The target is a carboxymuconolactone decarboxylase family protein from Paenibacillaceae.

Target sequence: MQNHMPKMVESYHHFTAECFREGALSASEKQLIALGISLINNNEVCTYYHVEEALQHGATQEQVLEAAAVAAALGGGHAMSQGVTRVQEALHQAGKTVQ

Starting nanobody, numbered sequentially along the chain: QVQLQESGGGLVQAGGSLRLSCAASAALSDFLIVGWYRQAPGKERAAAAAATRRGSTYAADSVKGRFTISRDNAKNTVYLQMNSLKPEDTAVYYCAALETPGFEMDYWGQGTQVTVSS

Modelled complex:
């Protein structure tokens, strides 16, 4: 059965957009938090997105890797190493090598 | 209300190729992520390939090197080029899009069947 609540869905989208807006934490810091959560949830698609958004909002590649390391420390061994490999691939695709 | 319409599915022999298309009723630039998910018989739906608005791409390990996602922003269409198809690629393929930050896609197509015979 399809639930159709367009006003509730629209309000949810506005809420999530506001959560990522610059505030007490910068937009890049919020993206780094979301990256860590994506890695813990093993959400490969969102991992690429949040790496890209963190960089776009001014995070450095080093900050992205440190966020991934925090998630790896908490998320455990082999499964987390797959997530870190995804972060490295996302950095390669999204960021240019610093010259 | 955004609509996603898949096309291009069908029956193909192993080793063959197929290109899926997904026409969106909104500009592709409105989406943060567009992608292709698949659900094989008896399995959960899983991401096959996806692309972010800024051009990063994901491909599942089982299809990496064989599937390529691309887009044509002028036509509001997302493509999945599937090469070297295997019987294991048999599934219903769904186009999906994310409009606002979140871990679940906001819009889904109705799906198109891809069947790979040995």
């Amino acid at each position: 059965m399809q639930n159709h609540m367009p006003k509730m869905v629209e309000s949810y989208h506005h809420f999530t957009a506001e959560c990522f807006r610059e505030g007490a934490l910068s937009a890049s810091e919020k993206q780094l938090i979301a990256l860590g959560i994506s890695l813990i949830n093993n959400n490969e698609v969102c991992t690429y997105y949040h790496v890209e958004e963190a960089l776009q909002h001014g995070a450095t590649q080093e900050q992205v890797l440190e966020a991934a390391a925090v998630a790896a420390a908490l998320g455990g061994g082999h499964a987390m190493s797959q997530g870190v490999t995804r972060v490295q691939e996302a950095l390669h695709q999204a960021g240019k090598t610093v010259q | 209300q955004v609509q996603l319409q898949e096309s291009g599915g069908g029956l193909v022999q192993a080793g063959g190729s197929l290109r899926l298309s997904c026409a969106a009723s909104a500009a592709l630039s409105d989406f943060l992520i567009v992608g292709w998910y698949r659900q094989a018989p008896g399995k959960e739906r899983a991401a096959a390939a996806a692309a972010t608005r800024r051009g990063s791409t994901y491909a599942a390990d089982s299809v990496k090197g064989r599937f390529t996602i691309s887009r044509d922003n002028a036509k509001n269409t997302v493509y999945l080029q599937m090469n070297s198809l295997k019987p294991e690629d048999t599934a219903v393929y769904y186009c999906a899009a994310l409009e606002t930050p979140g871990f679940e896609m906001d819009y889904w197509g109705q799906g198109t069947q891809v069947t790979v015979s040995s």

All structures and binding changes here are computational predictions, not laboratory measurements.

## Mutant 1

Q: Binder Arg54 touches target Glu52 and Gln56 and forms a salt bridge with Glu53, while binder Asp106 hydrogen-bonds to target His13. Would R54I+D106Y be a step backward?

A: Yes, predicted binding worsens. Ile54 still touches target Glu52 and Gln56, and Tyr106 meets Val9 and His13. Losing polar bonds may be the cost, although binder Arg53 takes over the salt bridge.

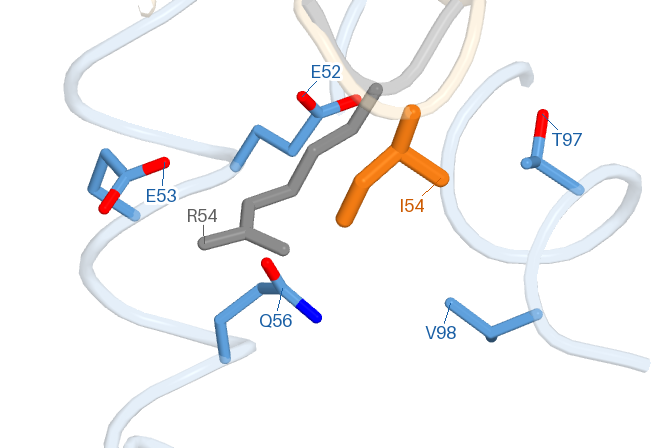
R54I beside target Glu52, Glu53 and Gln56, with the old side chain gray, the new one orange and target residues blue. Here and below, any dashes link polar atoms that lie close in one sampled model; some don't hold up in repeat predictions, and the text doesn't count them.

## Mutant 2

Q: In the binder's CDR2, Arg54 pairs with target Glu53, and Tyr58 lies against Glu44, Val45, Tyr48 and Arg86. True or false: R54S+Y58N weakens binding.

A: True, it is predicted to weaken. The binder cannot be placed reliably, perhaps because both smaller side chains cover less of the target.

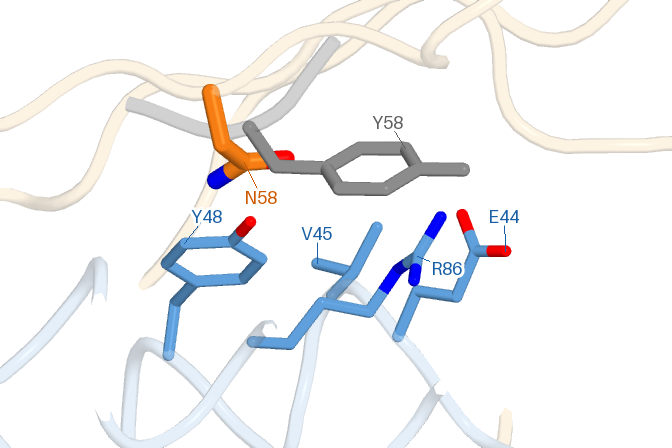
Y58N with target Glu44, Val45, Tyr48 and Arg86.

## Mutant 3

Q: Binder Ala50 touches target Val45, Gly55 grazes Glu52 and Gln93, Thr100 bonds to His13, and Phe103 sits among Ile37, Ser38 and Cys46. Could you tell me whether A50L+G55S+T100P+F103Y is likely to hurt?

A: Yes, it is expected to hurt, and no dependable complex emerges. Leucine may crowd target Val45, and proline lacks threonine's hydroxyl, but neither effect is isolated.

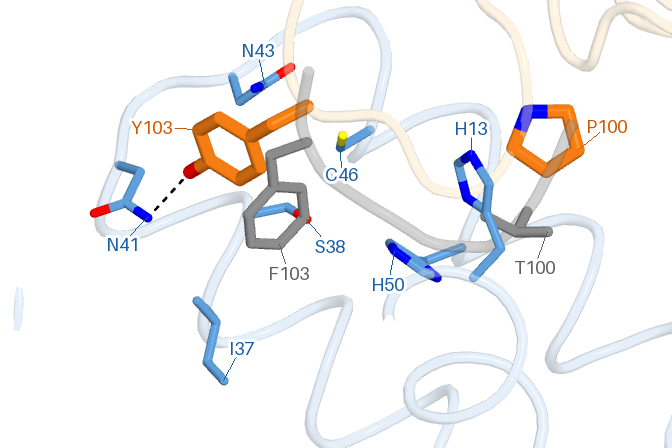
F103Y and T100P near target His13, Ile37, Ser38 and Cys46.

## Mutant 4

Q: Binder Ile33 rests on target Val45 and Tyr49, Gly55 skims Glu52 and Gln93, Thr100 bonds to His13, and Pro101 meets Phe20. Briefly: I33Y+G55N+T100Y+P101F and binding?

A: Greatly impaired in the prediction, with the binder's placement uncertain. Three new aromatic rings may be more than this surface can accommodate.

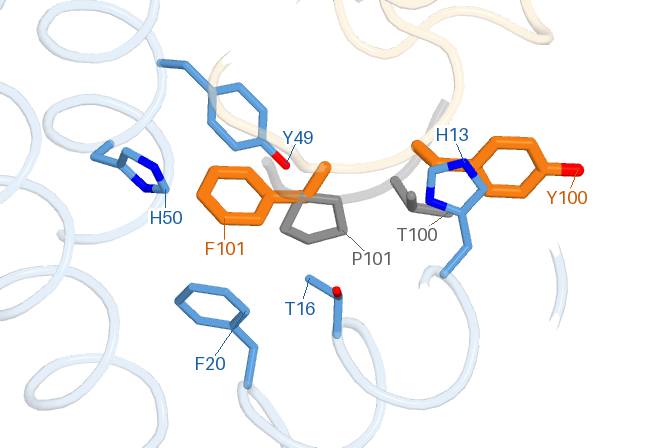
P101F and T100Y near target His13, Thr16 and Phe20.

## Mutant 5

Q: In the binder's CDR3, Pro101 touches target Phe20, and Phe103 contacts Ile37, Ser38 and Cys46. Would P101R+F103Y be a step backward?

A: No, the prediction is more like standing still. Arg101 adds target Thr16, while Tyr103 reaches His50 and hydrogen-bonds to Ser38 and the Ala34 backbone. Lost bonds to target His13 and Asn43 may offset these gains.

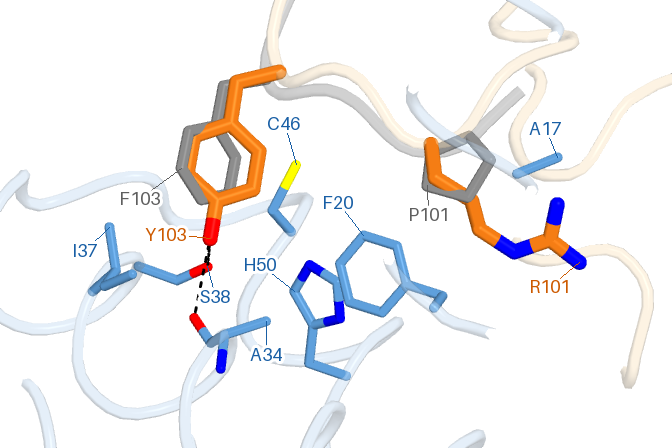
F103Y and P101R with target Phe20, Ala34, Ser38 and His50.

## Mutant 6

Q: Binder Tyr58 covers target Glu44, Val45, Tyr48 and Arg86, and Phe103 nestles by Ile37, Ser38 and Cys46. True or false: Y58F+F103D makes a weaker binder.

A: False; modelled binding barely shifts. Phe58 loses only target Arg86. Asp103 trades the ring's packing for an extra hydrogen bond to target Asn43, which may compensate.

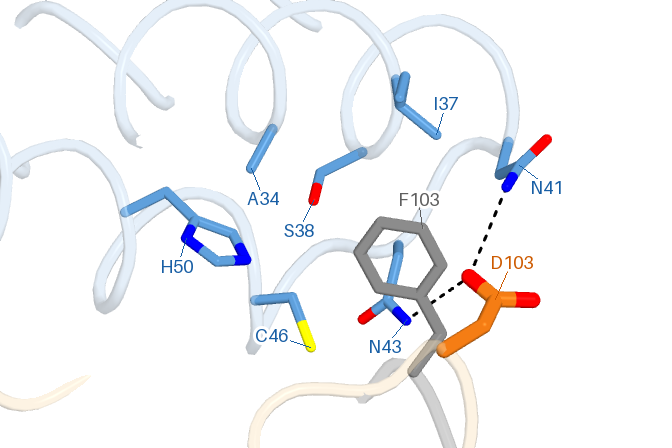
F103D among target Ile37, Ser38, Asn43 and Cys46.

## Mutant 7

Q: Binder Leu32 leans on target Tyr49, and Gly102 just brushes Cys46. Could you say whether L32M+G102S is likely to harm the interaction?

A: No, it is predicted to stay about the same. Met32 keeps the contact with target Tyr49, plausibly because it is similarly hydrophobic, and Ser102 makes only glancing contacts.

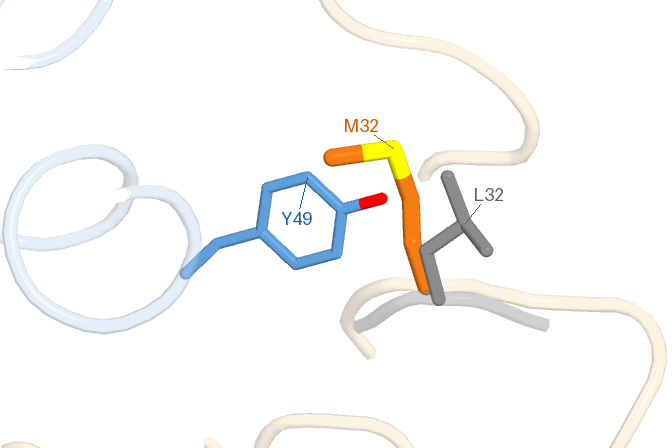
L32M against target Tyr49.

## Mutant 8

Q: Binder Gly55 hardly reaches target Glu52 and Gln93, while Phe103 fits against Ile37, Ser38 and Cys46. Briefly: G55F+F103V and binding?

A: Essentially no predicted effect. Phe55 spreads over target Glu52, Gln93, Ala94 and Thr97, but Val103 keeps only a backbone bond to Asn43. Gain and loss may cancel.

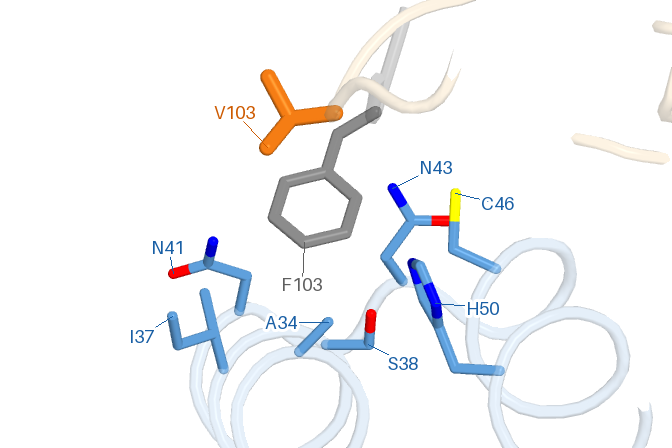
F103V near target Ile37, Ser38, Asn43 and Cys46.

## Mutant 9

Q: In the binder's CDR1, Leu32 and Ile33 share target Tyr49, and Ile33 also touches Val45. Would L32G+I33F set the binder back?

A: Yes, computed binding worsens, and the new contacts are uncertain. Glycine removes a hydrophobic side chain, and phenylalanine may fit poorly in isoleucine's place.

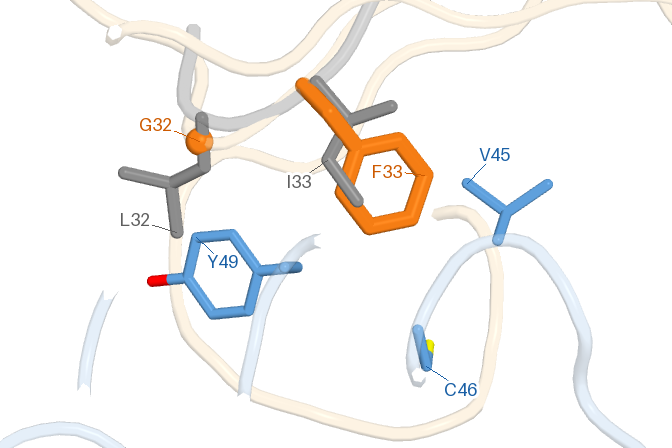
I33F and L32G beside target Val45, Cys46 and Tyr49.

## Mutant 10

Q: Binder Arg54 pairs with target Glu53, Ser56 bonds to Glu52, and binder Tyr58 and Ala59 both contact target Arg86. True or false: R54Y+S56R+Y58F+A59G weakens binding.

A: True, as modelled, and no trustworthy arrangement is found. Disturbing several polar contacts while adding a flexible glycine may unsettle CDR2.

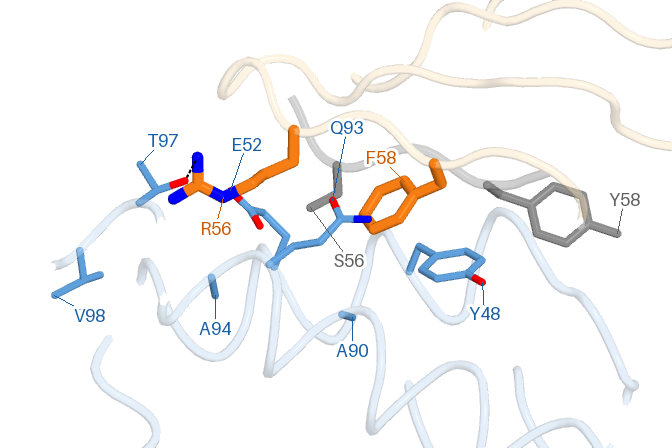
S56R and Y58F near target Tyr48, Glu52 and Gln93.

## Mutant 11

Q: Binder Ile33 contacts target Val45 and Tyr49, and Ser56 hydrogen-bonds to Glu52. Could you tell me whether I33F+S56D is likely to hurt?

A: Yes, the predicted loss is large, leaving the binding geometry unresolved. Asp56 may repel target Glu52, and Phe33 may be too bulky.

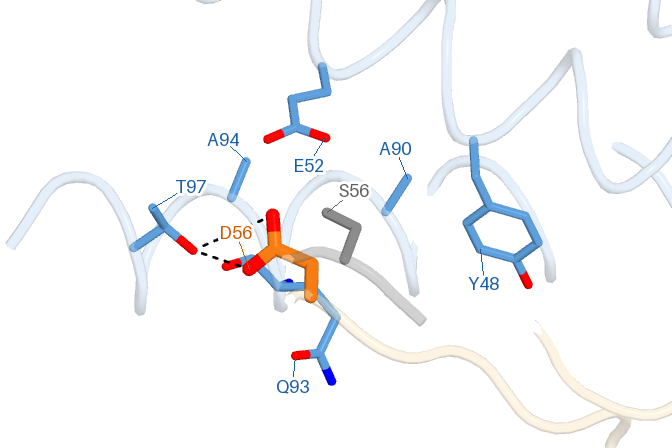
S56D beside target Tyr48, Glu52 and Gln93.

## Mutant 12

Q: Binder Thr100 bonds to target His13, and Phe103 sits against Ile37, Ser38 and Cys46. Briefly: T100S+F103H and binding?

A: Predicted binding improves, and this mutant replaces the starting sequence as the working design. Ser100 hydrogen-bonds to target His13 and Thr16. His103 keeps the old packing and bonds to target His50, suggesting that a polar ring suits this partly polar site, though either mutation could be responsible.

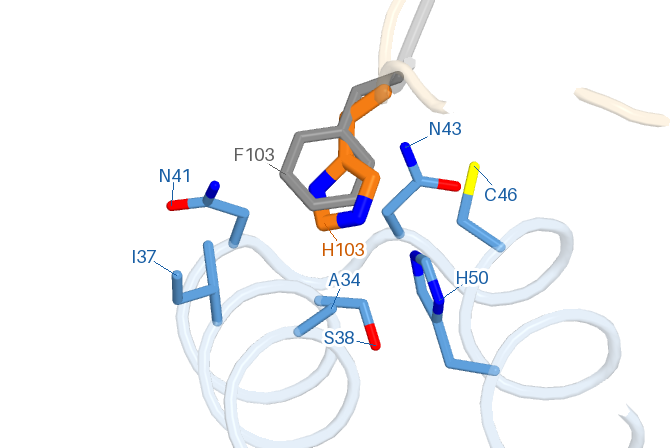
F103H among target Ile37, Ser38, Cys46 and His50.

## Mutant 13

Q: Binder Tyr58 now touches target Glu44, Val45 and Tyr48, and Asp106 touches His13. Would Y58W+D106I be a step backward?

A: Yes, modelled binding worsens. Trp58 keeps the same partners, Ile106 meets target Val9 and Tyr12, and binder Glu99 and Tyr107 gain bonds to target His13. These contacts do not explain the decline.

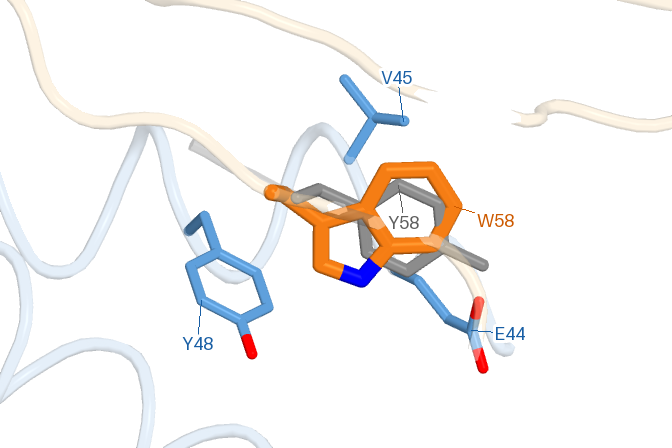
Y58W with target Glu44, Val45 and Tyr48, the old binder overlaid on the new pose.

## Mutant 14

Q: Binder Ser100 bonds to target His13 and Thr16, and Asp106 rests against His13. True or false: S100T+D106E makes a weaker binder.

A: False; predicted binding hardly moves, and the working design stays. Thr100 touches both partners without hydrogen bonds, while the longer Glu106 gains one to target His13, perhaps balancing the loss.

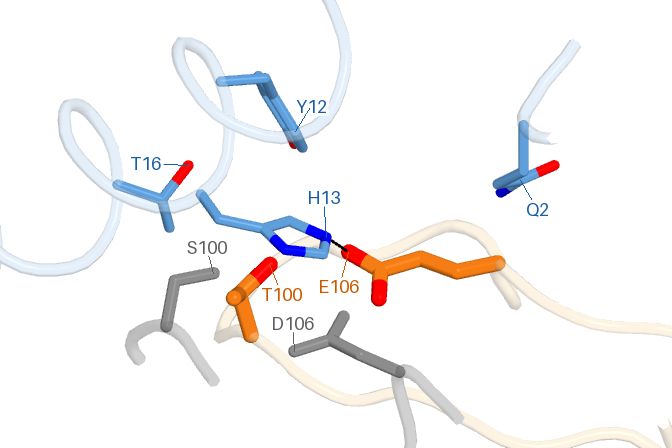
S100T and D106E near target His13 and Thr16.

## Mutant 15

Q: Binder Glu99 only grazes target His13, which Asp106 also touches. Could you let me know whether E99Y+D106T is likely to hurt?

A: No, it is predicted to help, and both mutations join the working design. Tyr99 lies across target Val9, Glu10 and His13, hydrogen-bonding to Glu10 and, through its backbone, to His13. Thr106 touches target Val9. Wider coverage of this helix may outweigh binder His103's lost bonds to target Asn43 and His50.

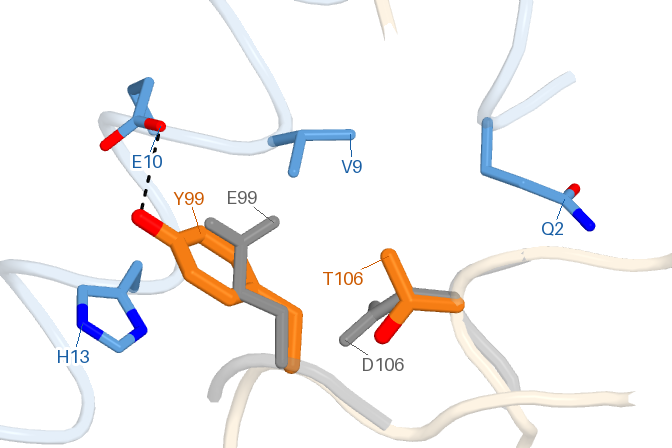
E99Y and D106T with target Val9, Glu10 and His13, the old binder overlaid on the new pose.

## Mutant 16

Q: Binder Ser56 bonds to target Glu52, while Ser100 touches Tyr12 and bonds to His13. Briefly: S56A+S100T and binding?

A: Predicted binding falls sharply. Ala56 touches target Tyr48, Glu52 and Gln93 but lacks the hydroxyl bond. Thr100 bonds to target Thr16 instead of His13, and binder Tyr99 loses both its hydrogen bonds, so a shift in CDR3 may contribute.

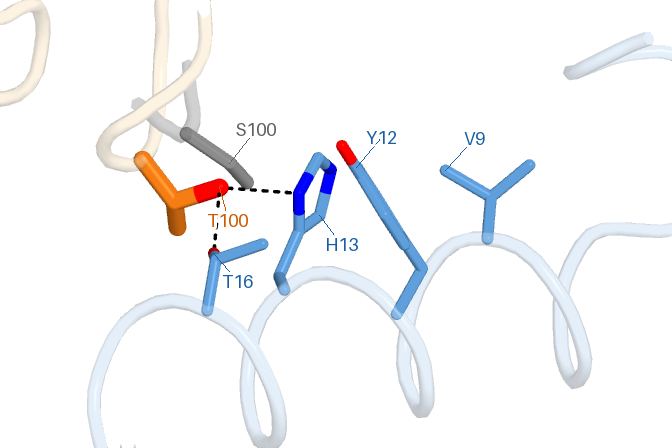
S100T beside target Tyr12, His13 and Thr16.

## Mutant 17

Q: Binder Arg53 has no stable partner, Arg54 pairs with target Glu53, Thr57 bonds to Gln93, and Pro101 contacts Tyr12, Thr16 and Phe20. Would R53H+R54G+T57I+P101S be a step backward?

A: No, a predicted step forward, and all four are kept. His53 touches target Tyr49 and bonds to Glu53, Ile57 retains a backbone bond to Gln93, and Ser101 touches Phe20 and bonds to Tyr49. The backbones of binder Gly54 and Gly55 take over from Ser56 in holding target Glu52. Glycine may let the loop settle closer, but no single mutation can be credited.

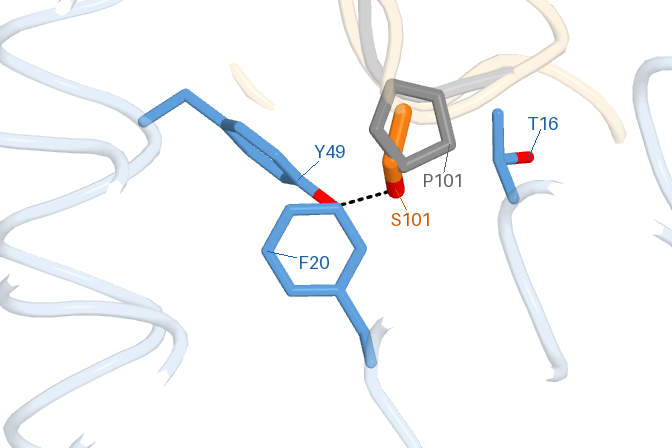
P101S with target Thr16, Phe20 and Tyr49.

## Mutant 18

Q: Binder Ala50 touches target Val45, and Gly102 skims Tyr12, Thr16 and Cys46. True or false: A50H+G102H weakens binding.

A: True, it is predicted to be far weaker, with no reliable placement. One or both positions probably lack room for a ring.

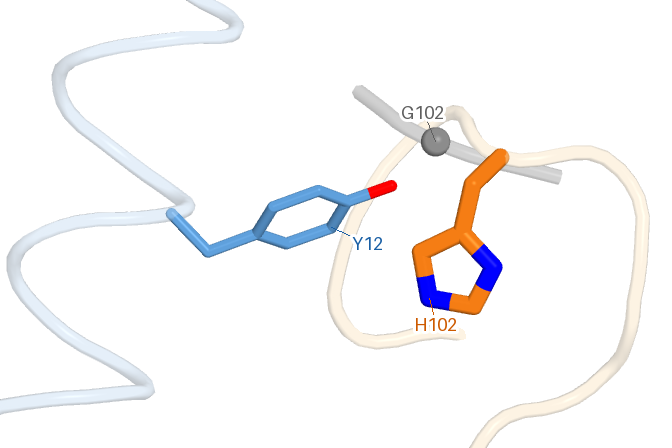
G102H near target Tyr12.

## What the target wants

The best design is mutant 17, predicted to bind far better than the start and with a confidently modelled interface. It carries R53H+R54G+T57I+E99Y+T100S+P101S+F103H+D106T.

Final sequence: QVQLQESGGGLVQAGGSLRLSCAASAALSDFLIVGWYRQAPGKERAAAAAATHGGSIYAADSVKGRFTISRDNAKNTVYLQMNSLKPEDTAVYYCAALYSSGHEMTYWGQGTQVTVSS

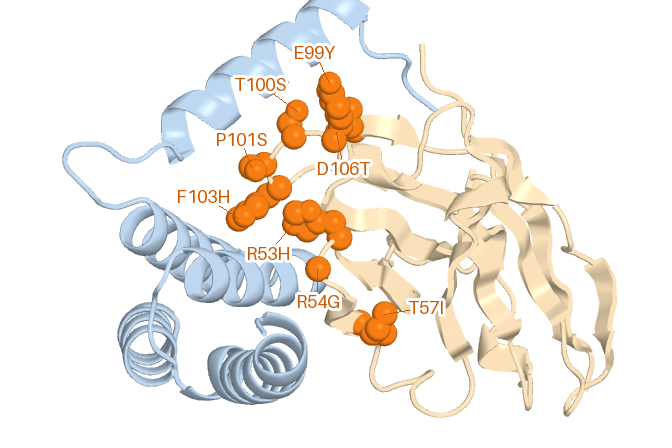
The final complex, with the target pale blue, the binder pale orange and side chains that differ from the start as orange spheres.

The predictions favor a hydrophobic center, with binder Leu32, Ile33, Ala50 and an aromatic Tyr58 covering target Val45, Tyr48 and Tyr49. Beside it, they favor hydrogen-bond donors facing target Glu52 and Glu53, supplied by binder Thr52, His53 and the backbones of Gly54 and Gly55. A salt bridge from position 54 appears dispensable.

In CDR3, they favor Tyr99 and a compact Thr106 against the target helix bearing Val9 and His13, with small polar serines at 100 and 101. Binder position 103 tolerates varied side chains, with histidine offering both packing and hydrogen bonding.

They disfavor aromatic rings at binder position 33, added bulk at 50 and replacement of Ser56, and possibly a ring at 102 or asparagine or tryptophan at 58. Every mutant combines mutations, so each of these preferences remains an inference.